The target is ssl3177, an uncharacterized protein from Synechocystis sp., and the binder is a 123-residue nanobody.

Target sequence, possibly one domain of the protein: MMAQSATFYGNQFVGRKMANGQVYNHGRMVAAHPSLPLGTRVRVTNRRTGKSVVVTVSDRCNCSIDLSRSAFQQIANPRKGRVPVSITRL

Starting nanobody: EVQLVESGGRLVRTGGSLRLSCAASGFTFSNPTIGWFRQAPGKEREVVAAIDGIRGLTTHASFVKGRFTISRDNAKNTVYLQMNSLKPEDTAVYYCAATTHHNLEDEGSYDYWGQGTQVTVSS

Here is the predicted structure of the unmutated complex.
Amino acid sequence: MMAQSATFYGNQFVGRKMANGQVYNHGRMVAAHPSLPLGTRVRVTNRRTGKSVVVTVSDRCNCSIDLSRSAFQQIANPRKGRVPVSITRL
Amino acid sequence: EVQLVESGGRLVRTGGSLRLSCAASGFTFSNPTIGWFRQAPGKEREVVAAIDGIRGLTTHASFVKGRFTISRDNAKNTVYLQMNSLKPEDTAVYYCAATTHHNLEDEGSYDYWGQGTQVTVSS
């Protein structure tokens, strides 16, 4: 199984529209994913600690997954920049 | 294979201008997000400017605001850094880098790096 990693949105995206038409802010529990349908709920689990967060796929990327900053903070210290994760569709 | 090739670094006088180029190849998608970073001797590498491939969003570090402009030629898959009003403190090796993530300023988000091009600004 290929390893997946999560990162988080930078400040430059605050106020910009996501692929679902809604405006991004750091407090929303959302994620960018390359292919899952917009609106899909997923549990993202930090594989090193077991911590998880539930987010709604709201945006697109050419990445494994980008979490909103608040969502990332629930599973890792932002200082790490990225963490290995698993993604479970709910 | 992904490749990023910088060019255009050279010696210029204070107040001069210079355009750096970053040619990207080997990506399975067009218009990757590109950032320019610089590293002066004895200092940590820092983001200078970045351009997002999906939305075309640009960002510039505060220390270059108004002097440097990032732009993209989509047909050539090339990103440029136009540097005006150059100062001696701009002397550094400049790197282009690519990311697939929504964090343009964090060097840790960038998985692909060029070899660097030297810019030297003399008085």
């Amino acid at each position: 199984m290929m390893a997946q990693s999560a990162t988080f949105y930078g400040n430059q995206f605050v106020g910009r529209k996501m692929a679902n038409g809604q405006v991004y802010n750091h407090g929303r529990m959302v994620a960018a994913h390359p292919s899952l349908p917009l609106g899909t709920r997923v549990r993202v689990t930090n594989r090193r600690t077991g911590k998880s967060v539930v987010v709604t796929v709201s945006d697109r990327c050419n990445c494994s997954i980008d979490l909103s900053r608040s969502a990332f903070q629930q599973i890792a210290n932002p200082r790490k920049g990225r963490v290995p994760v698993s993604i479970t569709r709910l | 294979e992904v490749q990023l090739v910088e060019s255009g670094g050279r010696l210029v006088r204070t107040g001069g201008s210079l355009r750096l180029s970053c040619a990207a190849s080997g990506f399975t998608f067009s218009n990757p997000t590109i950032g320019w970073f610089r590293q002066a001797p004895g200092k940590e590498r820092e983001v200078v400017a970045a351009i997002d491939g999906i939305r075309g969003l640009t960002t510039h570090a505060s220390f270059v605001k108004g002097r440097f402009t990032i732009s993209r030629d989509n047909a050539k898959n090339t990103v440029y850094l136009q540097m005006n009003s150059l100062k001696p403190e701009d002397t550094a090796v400049y790197y282009c880098a690519a990311t697939t993530h929504h964090n343009l300023e964090d060097e840790g988000s960038y998985d692909y790096w060029g070899q660097g091009t030297q810019v030297t600004v003399s008085s």

The target site includes an aromatic-rich stretch from Thr7 to Phe13, a loop and strand from Asp59 to Asp66, and the segment from Arg79 to Arg82. Numbering is sequential along each chain, not by an antibody scheme. All structures and outcomes here are computed, not measured. Each design makes one substitution in the parent, the best design so far.

## Design 1: Glu105

Glutamate 105 to aspartate shortens a CDR3 side chain whose contacts are unknown, since the starting nanobody cannot be placed reliably. The variant is a stronger predicted binder and becomes the parent. Asp105 only grazes target Gln12, too little to explain the gain.

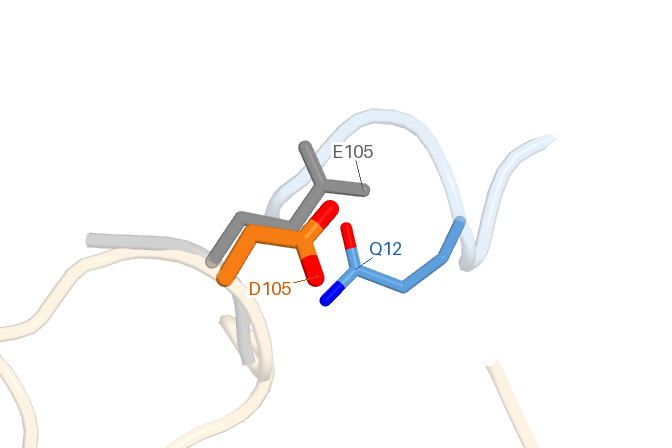
Glutamate 105 (gray) to aspartate (orange), beside target Gln12 (blue). Here and below, any dashes link polar atoms that lie close in one sampled model; only those that persist from model to model count as bonds in the text.

## Design 2: Leu104

Leucine 104 to serine replaces a CDR3 side chain resting against target Gln12 and Phe13. Predicted affinity falls, and leucine stays. The variant has no reliable placement, suggesting that this nonpolar contact helps seat the loop.

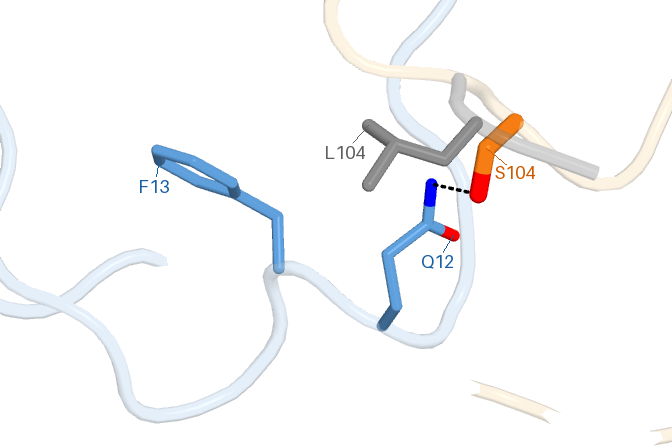
Leucine 104 to serine, with target Gln12 and Phe13.

## Design 3: Asp106

Aspartate 106 to leucine changes a CDR3 residue with no lasting target contact. It produces tighter modelled binding and is carried forward. Leu106 lies against target Phe8 and Gly81, while binder Asn103 and Asp105 gain hydrogen bonds to the target's Phe8 backbone and Gln12, respectively. A longer, uncharged side chain probably suits this aromatic patch better than a carboxylate.

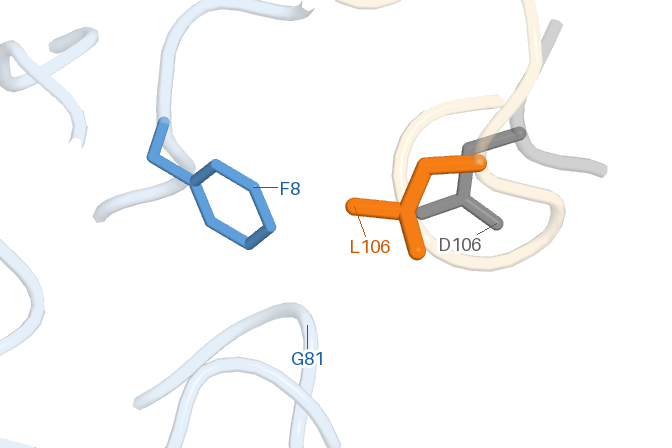
Aspartate 106 to leucine, with target Phe8 and Gly81.

## Design 4: Thr100

Threonine 100 to valine removes the hydroxyl from a CDR3 residue that touches target Asn62 and hydrogen-bonds to its backbone. Computed binding is about the same, so the parent stands. Valine meets target Asn62 and Cys63, perhaps offsetting the lost bond.

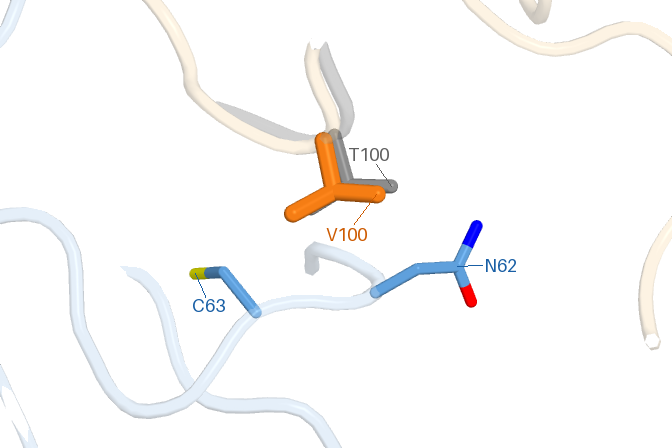
Threonine 100 to valine, with target Asn62 and Cys63.

## Design 5: Ser109

Serine 109 to tyrosine enlarges a CDR3 residue whose backbone hydrogen-bonds to target Arg82. This leaves predicted binding much as it is, and serine stays. Tyrosine contacts target Thr7, Phe8 and Gly81, but binder His101 loses contacts with target Cys63, Asp66 and Arg82, possibly cancelling the benefit.

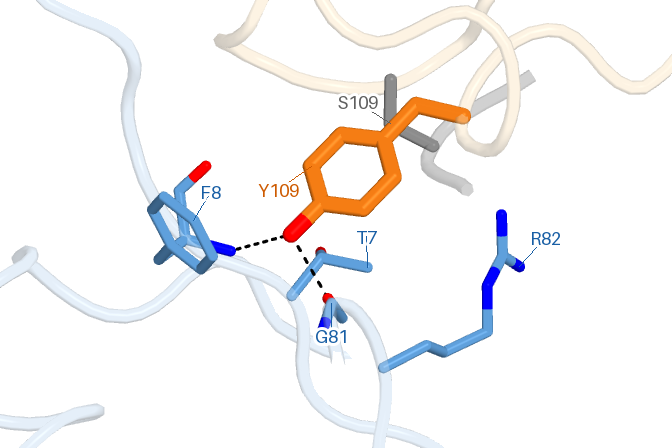
Serine 109 to tyrosine, with target Thr7, Phe8, Gly81 and Arg82.

## Design 6: Leu104

Leucine 104 to histidine puts a polar ring where leucine meets target Gln12 and Phe13. The variant is a weaker predicted binder and is dropped. Histidine touches both, but hydrogen bonds from binder Asp105 to target Gln12 and binder Gly108 to target Arg82 disappear. Together with the serine result, this suggests a preference for aliphatic bulk.

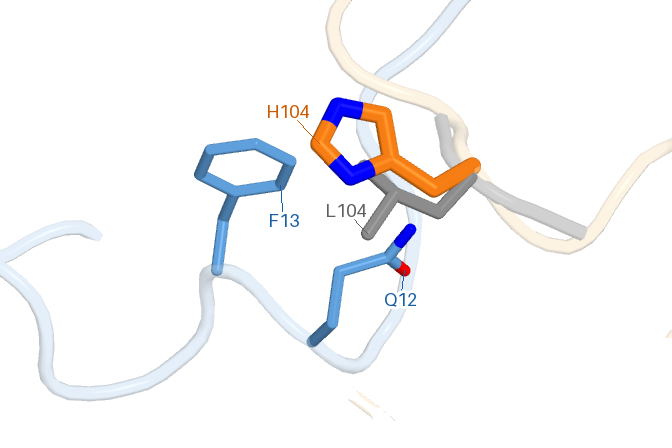
Leucine 104 to histidine, with target Gln12 and Phe13.

## Design 7: Asp105

Aspartate 105 to serine removes the charge from a residue hydrogen-bonded to target Gln12. Predicted affinity is roughly level, and aspartate stays. Serine also bonds to Gln12, so a short polar side chain seems sufficient.

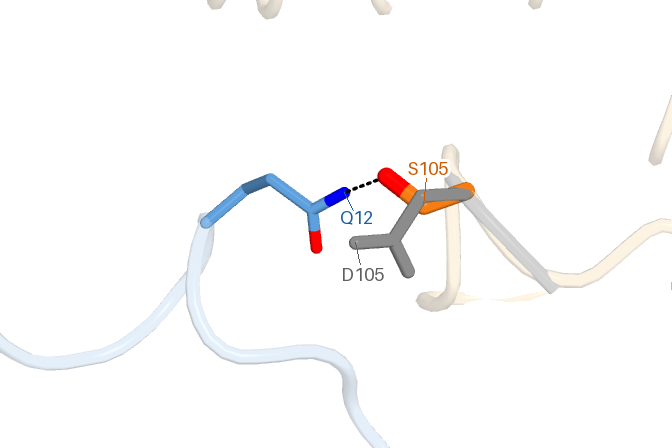
Aspartate 105 to serine, with target Gln12.

## Design 8: Gly108

Glycine 108 to glutamine adds a side chain where the CDR3 backbone hydrogen-bonds to target Arg82. The result is tighter computed binding and a new parent. Gln108 keeps that bond and settles against target Gly81 and Arg82. The added packing likely outweighs the loss of binder Ser109's backbone bond to the same arginine.

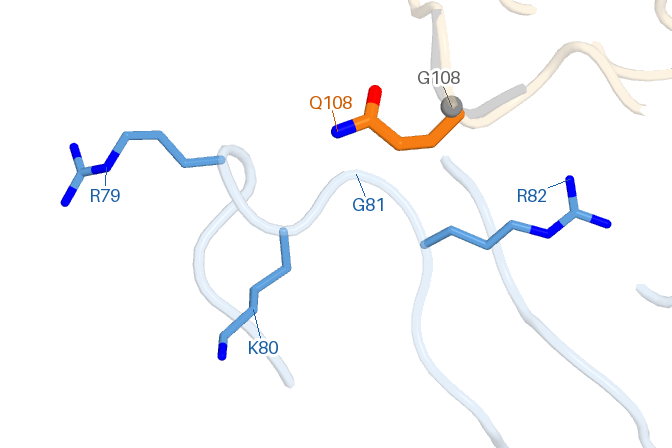
Glycine 108 to glutamine, with target Arg79 through Arg82.

## Design 9: Phe29

Phenylalanine 29 to serine removes a CDR1 ring that leans on target Asn62. Binding is predicted to be about the same, and the parent stands. Serine makes no consistent contact, so the ring appears dispensable, though new contacts from binder Thr59 and His102 may compensate.

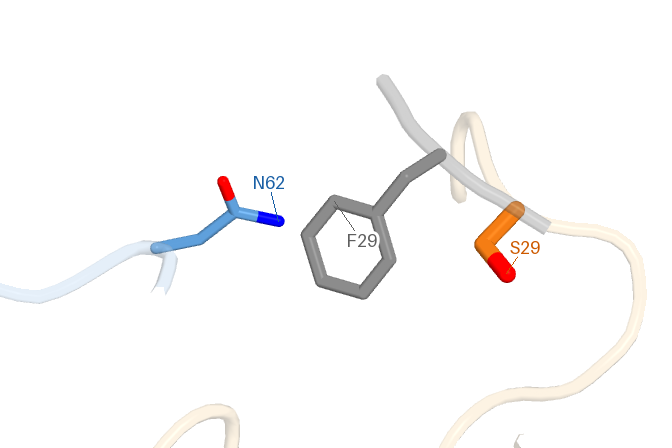
Phenylalanine 29 to serine, with target Asn62.

## Design 10: Asp111

Aspartate 111 to lysine reverses the charge of a CDR3 residue salt-bridged to target Arg82. The substitution greatly weakens predicted binding and is dropped. Lysine finds no stable partner, and binder Gln108 loses its contact with target Gly81. The broken salt bridge is the likely cause, perhaps compounded by repulsion between positive charges.

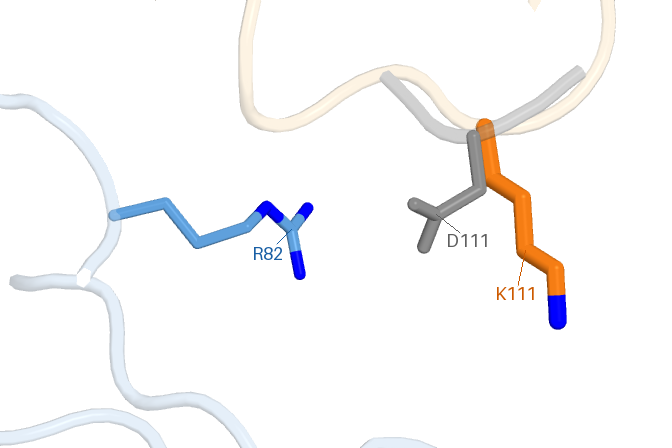
Aspartate 111 to lysine, with target Arg82.

## Design 11: His102

Histidine 102 to glutamine replaces a CDR3 ring that nestles against target Tyr9, Phe13 and Cys61 and hydrogen-bonds to Asp66. The residue's backbone also bonds to target Gly10 and Asp66. The variant is a weaker modelled binder, so histidine stays. Glutamine keeps the backbone bonds and aromatic neighbors but loses Cys61 and the side-chain bond to Asp66. A flexible polar amide may fill this space less well.

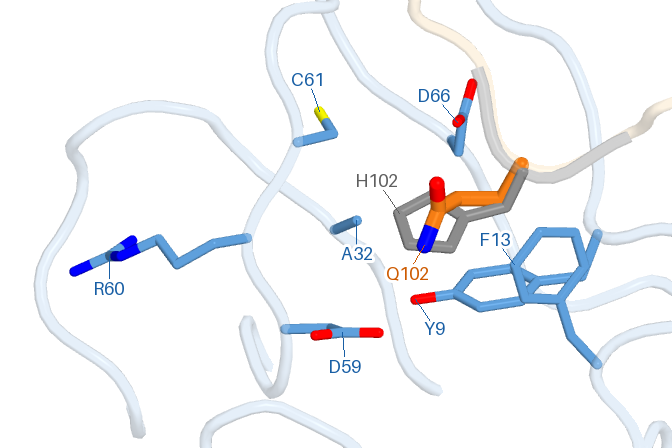
Histidine 102 to glutamine, with target Tyr9, Phe13, Cys61 and Asp66.

## Design 12: Phe29

Phenylalanine 29 to threonine swaps the ring on target Asn62 for a small branched side chain. Expected affinity holds about steady, and phenylalanine stays. The Thr29 backbone and neighboring binder Ser30 hydrogen-bond to Asn62, again suggesting that no ring is needed.

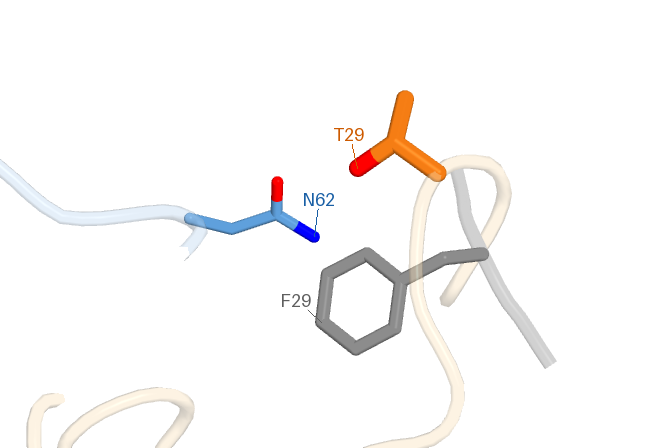
Phenylalanine 29 to threonine, with target Asn62.

## Design 13: Asn103

Asparagine 103 to glutamine lengthens a CDR3 amide that hydrogen-bonds to the target's Phe8 backbone and touches its Tyr9 and Gly10. It produces essentially unaltered predicted binding and is not kept. Glutamine shifts its packing to Phe8 but preserves the hydrogen bond, which may be what matters.

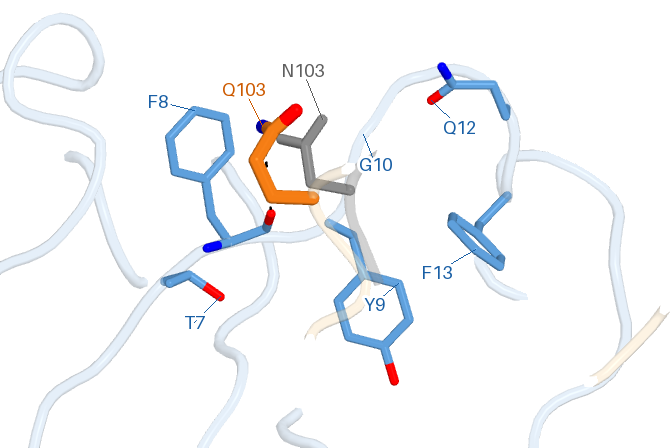
Asparagine 103 to glutamine, with target Phe8, Tyr9 and Gly10.

## Design 14: His102

Histidine 102 to leucine removes the ring that touches target Tyr9, Phe13 and Cys61 and bonds to Asp66. Computed binding is about the same, and histidine stays. Leucine packs against all of these and keeps the backbone bonds. Like glutamine, it lacks the side-chain bond to Asp66, so filling the space probably matters more than that bond.

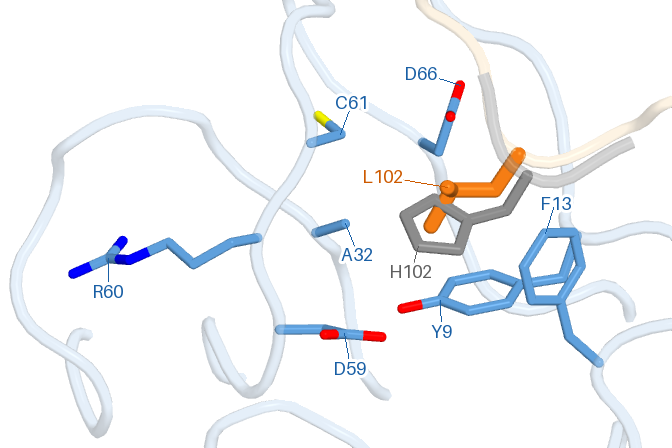
Histidine 102 to leucine, with target Tyr9, Phe13, Cys61 and Asp66.

## Design 15: Leu106

Leucine 106 to glutamine makes the side chain on target Phe8 and Gly81 polar. This leaves predicted binding about as it is, and leucine stays. Glutamine retains that packing and hydrogen-bonds to the Gly81 backbone, suggesting that reach and neutrality count for more than strict hydrophobicity.

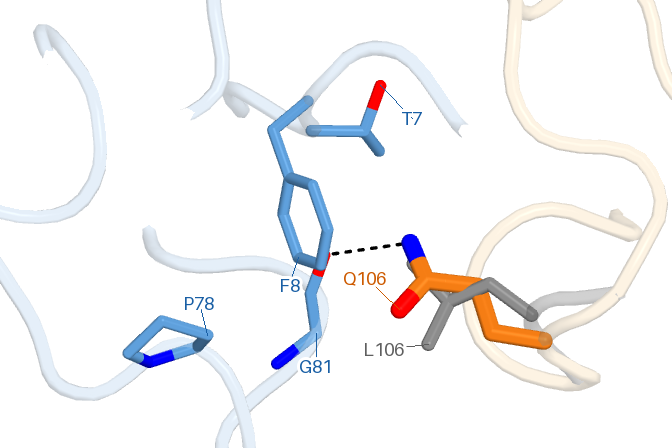
Leucine 106 to glutamine, with target Phe8 and Gly81.

## What the predictions favor

The best design overall is design 8, combining glutamate 105 to aspartate, aspartate 106 to leucine and glycine 108 to glutamine. Its predicted binding is far better than the starting nanobody's, and its interface is modelled with moderate confidence.

Its sequence: EVQLVESGGRLVRTGGSLRLSCAASGFTFSNPTIGWFRQAPGKEREVVAAIDGIRGLTTHASFVKGRFTISRDNAKNTVYLQMNSLKPEDTAVYYCAATTHHNLDLEQSYDYWGQGTQVTVSS

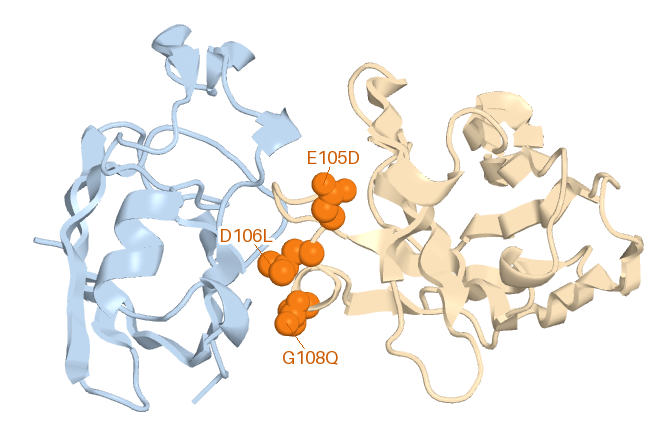
The final complex, with the target pale blue, the binder pale orange and the substituted side chains as orange spheres.

CDR3 carries nearly all of the modelled interface. The predictions favor histidine or leucine at binder position 102, against target Tyr9, Phe13 and Cys61, and leucine at 104, against target Gln12 and Phe13. They also favor leucine or glutamine at 106 to reach target Phe8 and Gly81, with glutamine at 108 and aspartate at 111 engaging target Arg82.

Elsewhere on the binder, position 105 suits a short polar residue, 103 accepts either amide, and 29, 100 and 109 tolerate the substitutions tried. Binder His101 hydrogen-bonds to target Thr7 and Asp66 but is untested. The predictions argue against glutamine at 102, serine or histidine at 104, glutamate at 105, aspartate at 106 and, above all, lysine at 111.